Refining an antibody Fv against an Undibacterium HNH nuclease domain

The binder covers a surface of loops, short strands and a little helix on an HNH nuclease domain-containing protein from Undibacterium. Acidic side chains are plentiful there, interspersed with aromatic, aliphatic and basic ones.

Target: MSGNDPDVCRKDQCGAWICRKYYGNRESQYGWEIDHIKPESEEGGDELSNLRPLQWENNARKQEGRLTCPVTASGKNNISSN

Starting Fv: VH: EVQLVESGGGLIQPGGSLRLSCAASGLTVRKWLMSWVRQAPGKGLEWVSVIVTESLTYYADSVKGRFTISRDNSKNTLYLQMNSLRAEDTAVYYCARGVLIMNSWGQGTLVTVSS VL: DIQMTQSPSSLSASVGDRVTITCQASQDIGSRLNWYQQKPGKAPKLLIYDASKLRTGVPSRFSGSGSGTDFTFTISSLQPEDIATYYCQQRLLELVTFGQGTRLEIK

A model of the two together, with the target as the first chain:
């Protein structure tokens, strides 16, 4: 992700579109957040290798820390499976 | 043990410039998200900036265009270059390891911007 | 920007009291909320991350709950060393904001 291109979009680990300018925006289908792969209690935290971007619904709907990936890309849009 | 030590604070006139340093030990600055947070006297905490990579940095709107976060990986040191300083920039400036989870903080360095 | 509103702005309580502080986000942040303690003259310390997870070494009298927009921080039995200002923090890159703080004093 580049700080110089606000319209740059890429796919998260679930295959959902995320767009740079919608970081932290839960009102956009392209909104996304930073997820910690290992929790702080396991000495994770904000080490760069421990961070992944996730579309916000994919992040919110994890089950017991595991990705369930309800949101994926379809063309230029995202679709939800449920 | 993680230790963060800020320095470079002082008294400066409005419009002036100042560079803050944060020397780190017990962590490799290059591997972590690193932040600056400030606290005006008697006020609450305000996040200022984070460095993710040398080309990926973020700033609070109140400082955007005036402040630059950077680091020198050979010295394991984080910097905050502050330009066009204003009275409302008066605060204790902390460096912190992280931004999403700020789990280690320095002692702070005071910046006073006054005529 | 996500606004974080903390209540109350200050409170006084007796040793042994149950103390409750609330934090409200202007929009849904999930469980992306931390609580920090700042004793007078000191840097903040992280107590609770992800709304409810207690950092290792933090006494069990501290707890947090909530998700979405409404969050609660509780000290089950106030101790004299708990005199501090407490801050909530929502935790998204570029959108990191703190609540305005709650100053806790002992009667």
């Amino acid at each position: 992700m580049s700080g110089n291109d606000p319209d740059v979009c890429r796919k998260d680990q679930c295959g959902a579109w995320i767009c740079r300018k919608y970081y932290g925006n839960r009102e956009s289908q392209y909104g996304w957040e930073i997820d910690h792969i290992k929790p702080e209690s396991e000495e994770g935290g904000d080490e760069l290798s421990n961070l992944r971007p996730l579309q916000w619904e994919n992040n919110a709907r994890k089950q017991e820390g595991r990705l369930t990936c309800p949101v994926t890309a379809s063309g230029k849009n995202n679709i939800s499976s449920n | 043990e993680v230790q963060l030590v800020e320095s470079g604070g002082g008294l400066i006139q409005p419009g002036g410039s100042l560079r803050l340093s944060c020397a780190a030990s017990g962590l490799t600055v290059r591997k972590w998200l690193m932040s600056w947070v400030r606290q005006a006297p008697g006020k609450g905490l305000e996040w200022v900036s984070v460095i993710v990579t040398e080309s990926l940095t973020y700033y609070a709107d109140s400082v955007k265009g005036r402040f630059t976060i950077s680091r020198d990986n050979s010295k394991n040191t984080l910097y905050l270059q502050m330009n066009s300083l204003r009275a409302e920039d008066t605060a204790v400036y902390y460096c912190a390891r992280g931004v999403l989870i700020m789990n280690s903080w320095g002692q702070g360095t005071l910046v006073t911007v006054s005529s | 920007d996500i606004q974080m509103t903390q209540s109350p702005s200050s409170l006084s309580a007796s040793v042994g009291d149950r103390v409750t502080i609330t934090c409200q986000a202007s929009q849904d942040i999930g469980s992306r909320l931390n609580w920090y303690q700042q004793k007078p003259g000191k840097a903040p310390k992280l107590l609770i991350y992800d709304a409810s997870k207690l950092r290792t070494g933090v006494p069990s009298r501290f707890s947090g709950s909530g998700s979405g927009t409404d969050f609660t921080f509780t000290i089950s039995s106030l101790q004299p060393e708990d005199i501090a200002t407490y801050y909530c923090q929502q935790r998204l890159l570029e959108l990191v904001t703190f609540g305005q703080g709650t100053r806790l004093e002992i009667k």

All structures and binding effects here are computed, not measured, and may be mistaken. Numbering runs sequentially along each chain, without an antibody numbering scheme. Binder residues are marked VH or VL, and unmarked residues are the target's. Each trial modifies the template, the best design so far.

1. VH tryptophan 32 to valine replaces a ring lying against Gly45, Asp46 and Glu47. VH isoleucine 101 to tyrosine alters a residue that touches His36 and Glu40 and makes a backbone hydrogen bond to Asp46. The pair presumably makes the binder far inferior to the template. No reliable pose emerges, so contacts cannot explain why.

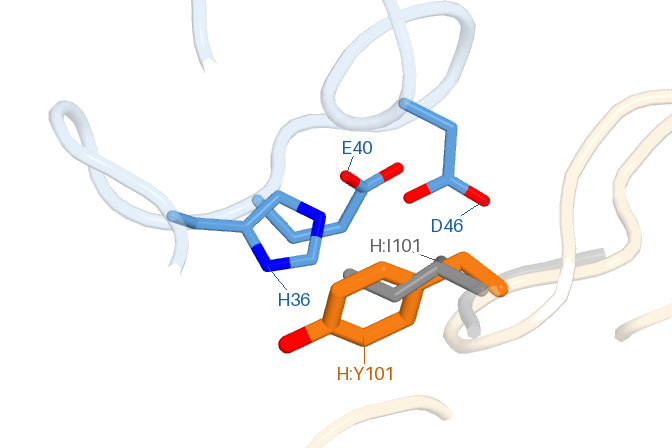
VH isoleucine 101 to tyrosine near His36, Glu40 and Asp46, with the old side chain gray, the new orange and target residues blue. Only one of the repeated predictions is pictured each time, with dashes for its possible hydrogen bonds; the text follows the consensus of the predictions, so the two can differ.

2. VH tryptophan 32 to phenylalanine shrinks the same ring, while VL leucine 95 to proline replaces a residue grazing Tyr23 and Gly24. Predicted binding trails the template's badly, with no dependable placement. Proline may distort CDR-L3, though either change could be responsible.

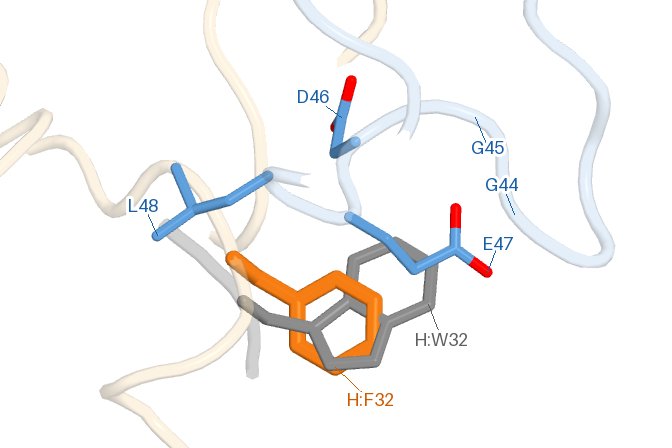
VH tryptophan 32 to phenylalanine beside the target stretch from Gly44 to Leu48.

3. VH leucine 33 to tyrosine alters a residue that rests on Leu48 and Leu51 and pairs backbones with Asp46. VL tyrosine 49 to phenylalanine, beside Glu40, removes a hydroxyl bonded to Ser41, and VL arginine 91 to lysine replaces a hydrogen-bond partner of His36. Together they seem to hurt modelled binding severely. The pose is uncertain, perhaps because several contacts are disturbed at once.

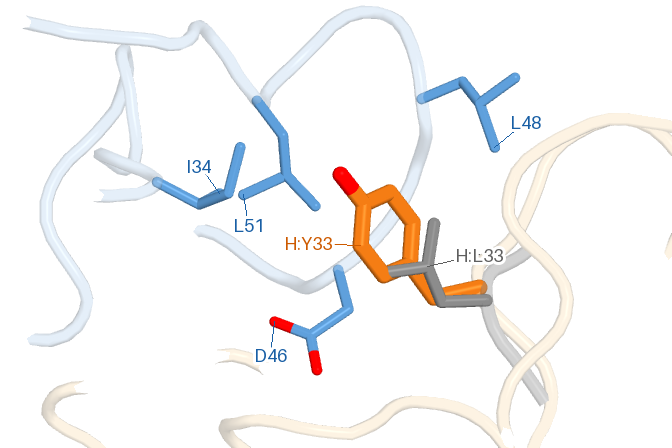
VH leucine 33 to tyrosine among Ile34, Asp46, Leu48 and Leu51.

4. VH leucine 100 to phenylalanine enlarges a residue nestled against Ile34, His36 and Asp46. VL glycine 30 to asparagine adds a side chain at the fringe of Arg26. The variant is predicted to perform on par with the template, which stays. The ring keeps leucine's partners and the backbone bond to Asp46, but VL Asn30 finds no lasting contact, and hydrogen bonds to Glu40 and Tyr23 disappear elsewhere.

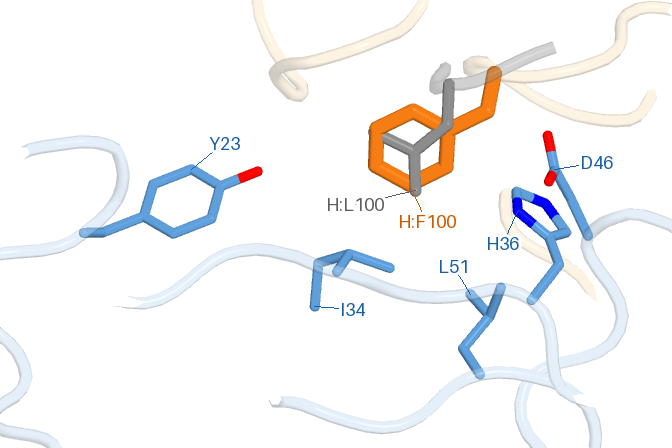
VH leucine 100 to phenylalanine with Tyr23, Ile34, His36, Asp46 and Leu51.

5. VH leucine 100 to phenylalanine and VL glycine 30 to asparagine return with VL glutamate 94 to phenylalanine, where the glutamate leans on Tyr23. The takeaway is that predicted binding improves, and all three enter the template. The pose shifts: VL Phe94 lies against Tyr23 and bonds to it through its backbone, VL Asn30 hydrogen-bonds to Arg26, and the Ser41 bond is lost. Comparison with trial 4 credits VL Phe94 in this setting, probably because a ring suits Tyr23 better than a carboxylate does.

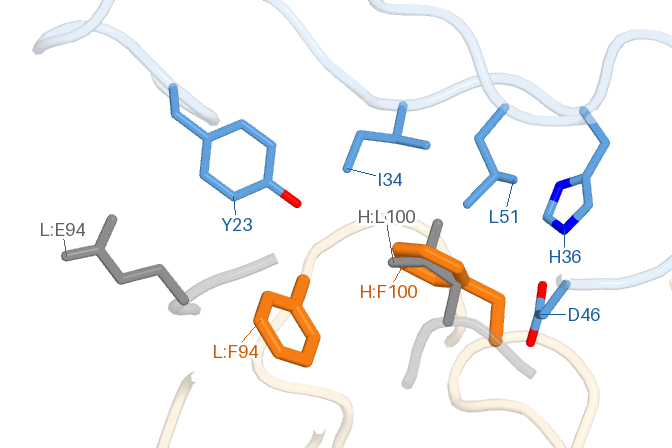
VH leucine 100 and VL glutamate 94 to phenylalanine, with Tyr23, Ile34, His36 and Asp46.

6. VH glycine 98 to glutamate and VL tyrosine 49 to serine alter residues that only brush Asp46 and Glu40, respectively. VH phenylalanine 100 to tyrosine adds a hydroxyl to the ring on Ile34 and His36. The set is predicted to be highly detrimental and yields no trustworthy pose. Repulsion between the new glutamate and Asp46 is one possibility.

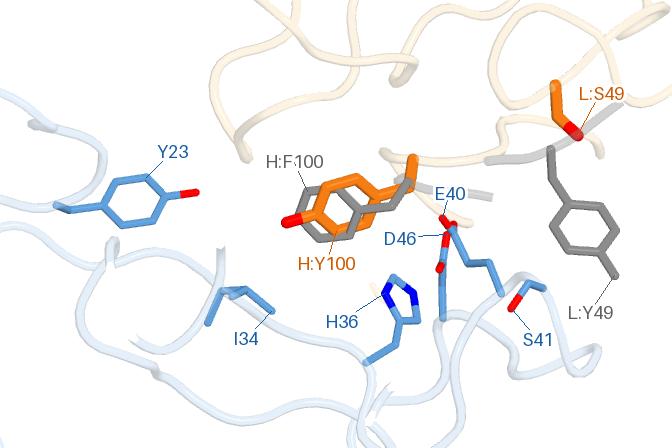
VH phenylalanine 100 to tyrosine and VL tyrosine 49 to serine, with Ile34, His36, Glu40 and Asp46.

7. VH glycine 98 to proline and VL tyrosine 49 to leucine revisit those marginal contacts, while VL phenylalanine 94 to methionine removes the ring on Tyr23. These presumably leave the binder far inferior to the template. With the placement unresolved, a stiffened CDR-H3 and lost aromatic packing are only suspects.

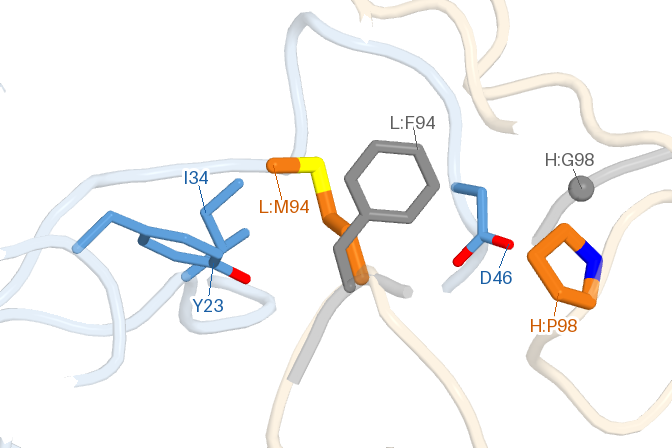
VL phenylalanine 94 to methionine and VH glycine 98 to proline, with Tyr23, Ile34 and Asp46.

8. VL asparagine 30 to serine shortens the partner of Arg26. VL arginine 32 to tyrosine replaces a residue that forms a salt bridge with Asp35 and bonds to Asn59, but sits near the like charge of Lys62. Computed binding resembles the template's, so neither is kept. Serine still reaches Arg26, and tyrosine hydrogen-bonds to Asn59 and Lys62. Relieved repulsion may offset the lost salt bridge.

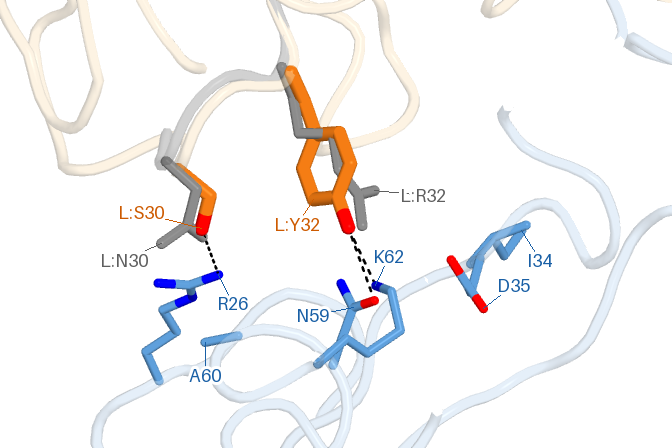
VL arginine 32 to tyrosine and VL asparagine 30 to serine, with Arg26, Asp35, Asn59 and Lys62.

9. VH glycine 98 to proline, at the edge of Asp46, now accompanies VH phenylalanine 100 to arginine, which replaces the ring on Ile34 and His36. The pair seems to hurt predicted binding greatly, and no convincing complex forms. Proline may strain the loop, or arginine may fit poorly where hydrophobic side chains have packed.

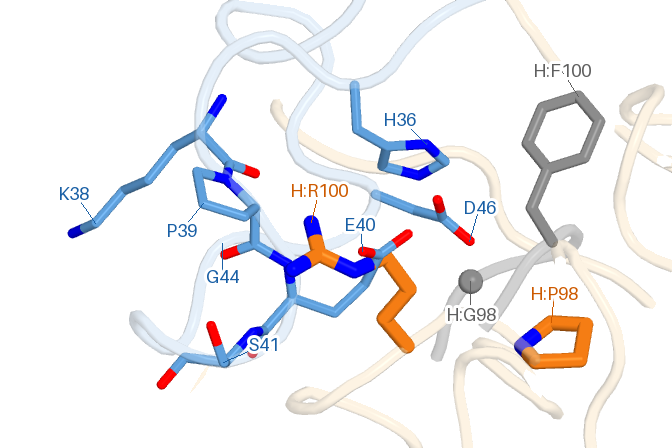
VH phenylalanine 100 to arginine and VH glycine 98 to proline, overlaid on the template's pose near His36, Glu40 and Asp46.

10. VH glycine 98 to asparagine adds bulk near Asp46, and VH isoleucine 101 to histidine alters a residue whose backbone bonds to that aspartate. VL leucine 93 to phenylalanine enlarges a contact with Tyr23 and Gly24. The variant is expected to perform far worse than the template. Its pose is too uncertain to reveal a cause.

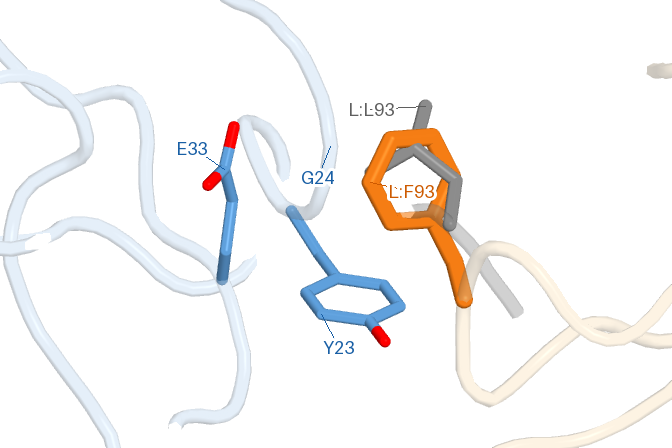
VL leucine 93 to phenylalanine beside Tyr23, Gly24 and Glu33.

11. VH threonine 53 to arginine and VH glycine 98 to serine alter faint contacts with Leu48 and Asp46, respectively. VL asparagine 30 to aspartate charges the partner of Arg26. The upshot is that predicted binding deteriorates sharply, without a credible pose. Every replacement of VH Gly98 has coincided with such a loss, suggesting that the loop needs glycine's compactness or flexibility, although none is tested alone.

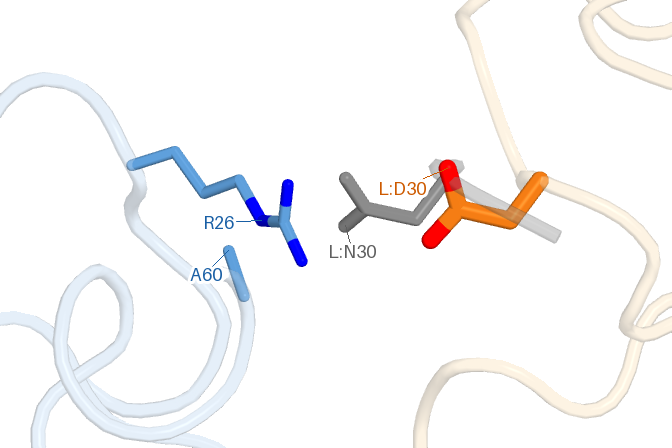
VL asparagine 30 to aspartate near Arg26 and Ala60.

12. VH valine 99 to asparagine alters a residue whose backbone bonds to Asp46. VL tyrosine 49 to isoleucine replaces the framework ring skimming Glu40. The pair is predicted to be beneficial, and both join the template. The backbone bond persists, VL Ile49 settles against Glu40, and VH Leu33 gains packing on Asp46. A snugger fit may explain the gain, but neither change earns separate credit.

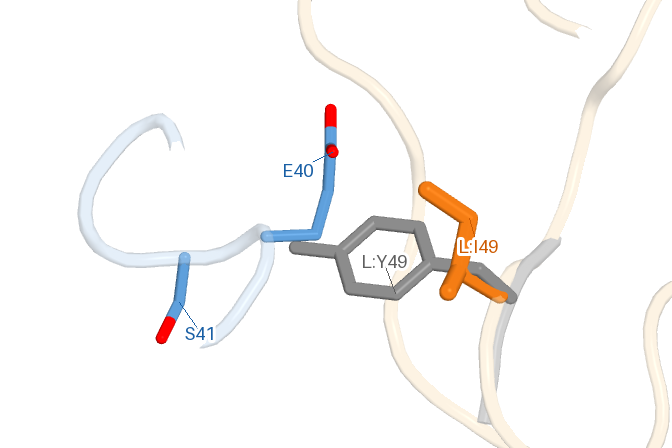
VL tyrosine 49 to isoleucine beside Glu40 and Ser41.

13. VH asparagine 99 to arginine places a positive charge on that backbone partner of Asp46, and VL arginine 91 to threonine shortens the residue bonded to His36. They presumably render the binder much inferior to the template. VH Arg99 keeps the backbone bond but adds no salt bridge, and VL Thr91 merely grazes Glu40. Contacts with His36, Arg26, Ala60 and Asp35 vanish, suggesting that VL loosens its hold.

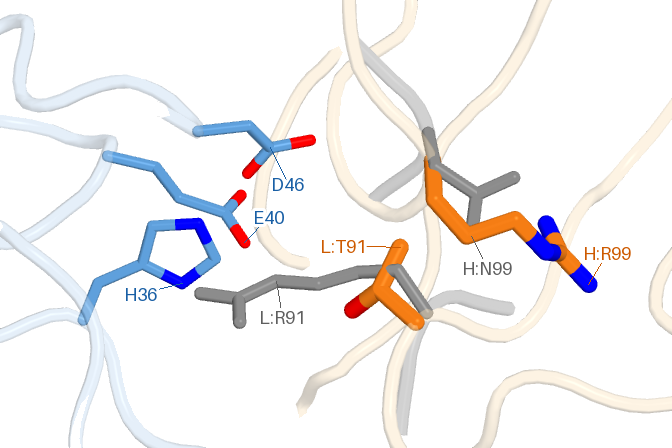
VH asparagine 99 to arginine and VL arginine 91 to threonine, with His36, Glu40 and Asp46.

14. VH phenylalanine 100 to leucine restores the original residue against Ile34, His36 and Asp46. VH methionine 102 to proline alters a position with no regular target contact. Modelled binding falls behind the template's. Leucine keeps the backbone bond to Asp46 but stops packing against it, proline scarcely reaches it, and VL Phe94 loses its packing on Tyr23. Reduced bulk or a reshaped loop could be responsible.

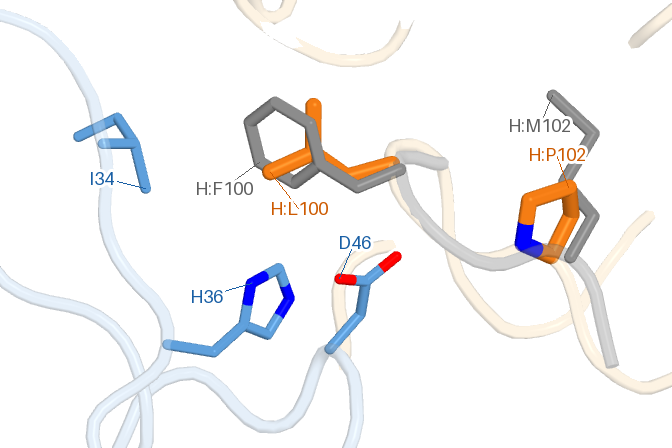
VH phenylalanine 100 to leucine and VH methionine 102 to proline, with Ile34, His36 and Asp46.

15. VH tryptophan 32 to valine again replaces the ring on Gly45, Asp46 and Glu47, and VH isoleucine 101 to tyrosine alters a contact with His36 and Asp46. VL leucine 95 to glutamine involves a residue now clear of the target. The trio seems to help predicted binding and is carried forward. Valine touches Asp46 and Glu47, tyrosine extends to Glu40, and glutamine brushes Tyr23. VL loses its bonds to Asp35 and His36, but VH Arg97 gains a salt bridge with Glu47, perhaps in room vacated by tryptophan. The same VH pair fares badly in trial 1, so its effect apparently depends on the surrounding sequence.

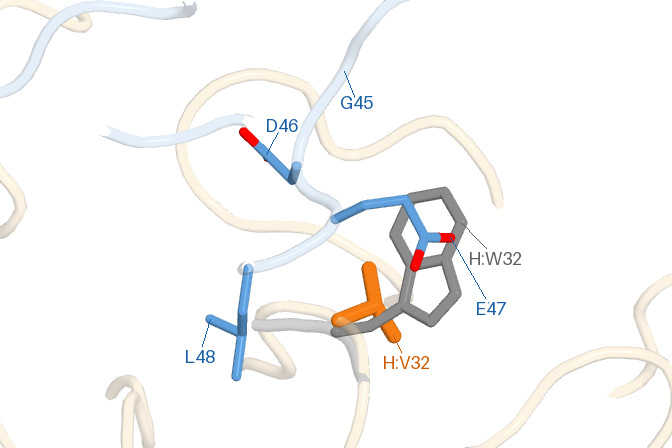
VH tryptophan 32 to valine beside Gly45, Asp46, Glu47 and Leu48.

16. VH asparagine 99 to tyrosine and VL isoleucine 49 to phenylalanine put rings at positions contacting Asp46 and Glu40, respectively. The variant is predicted to perform far worse than the template. Both contacts survive and VL Thr56 gains bonds to Glu42, but VL Asn30 leaves Arg26 and Ala60, and VL Arg32 releases the backbone of Asn59. The extra bulk may tilt VL away from that edge.

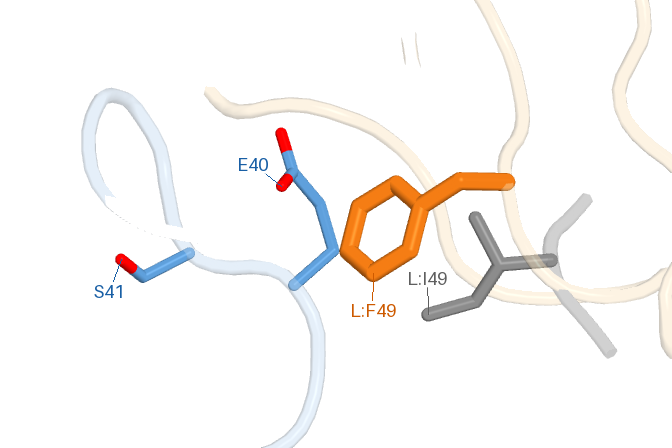
VL isoleucine 49 to phenylalanine beside Glu40 and Ser41.

The best design comes from trial 15 and combines VH Val32, Asn99, Phe100 and Tyr101 with VL Asn30, Ile49, Phe94 and Gln95. It is predicted to bind far better than the starting Fv, with moderate confidence in the modelled interface.

Final Fv: VH: EVQLVESGGGLIQPGGSLRLSCAASGLTVRKVLMSWVRQAPGKGLEWVSVIVTESLTYYADSVKGRFTISRDNSKNTLYLQMNSLRAEDTAVYYCARGNFYMNSWGQGTLVTVSS VL: DIQMTQSPSSLSASVGDRVTITCQASQDINSRLNWYQQKPGKAPKLLIIDASKLRTGVPSRFSGSGSGTDFTFTISSLQPEDIATYYCQQRLLFQVTFGQGTRLEIK

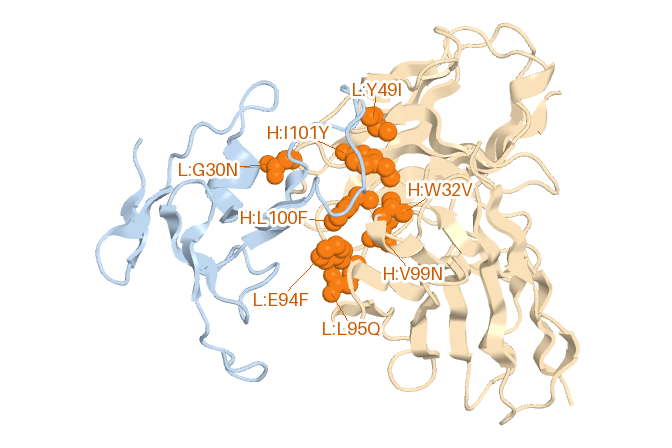
The final complex, with the target pale blue, the binder pale orange and side chains differing from the start as orange spheres.

The predictions favor a binder anchored on Asp46 by backbone hydrogen bonds from VH positions 33 and 99 through 101, with VH Lys31 pairing backbones with Leu48. Around that anchor they favor VH Leu33 against Leu48 and Leu51, aromatic VH residues 100 and 101 across Ile34, His36 and Glu40, and a small VH residue 32 alongside the salt bridge from VH Arg97 to Glu47.

On VL, the clearest preference is phenylalanine over glutamate at 94, facing Tyr23. The models also favor isoleucine at 49 against Glu40, leucines at 92 and 93, and hydrogen-bonding side chains at 30 and 32 for Arg26 and Asn59. They caution against replacing VH Gly98 or VL Arg91, putting bulky residues at VH 99, and introducing proline into either CDR3, although each warning rests on changes made in combination.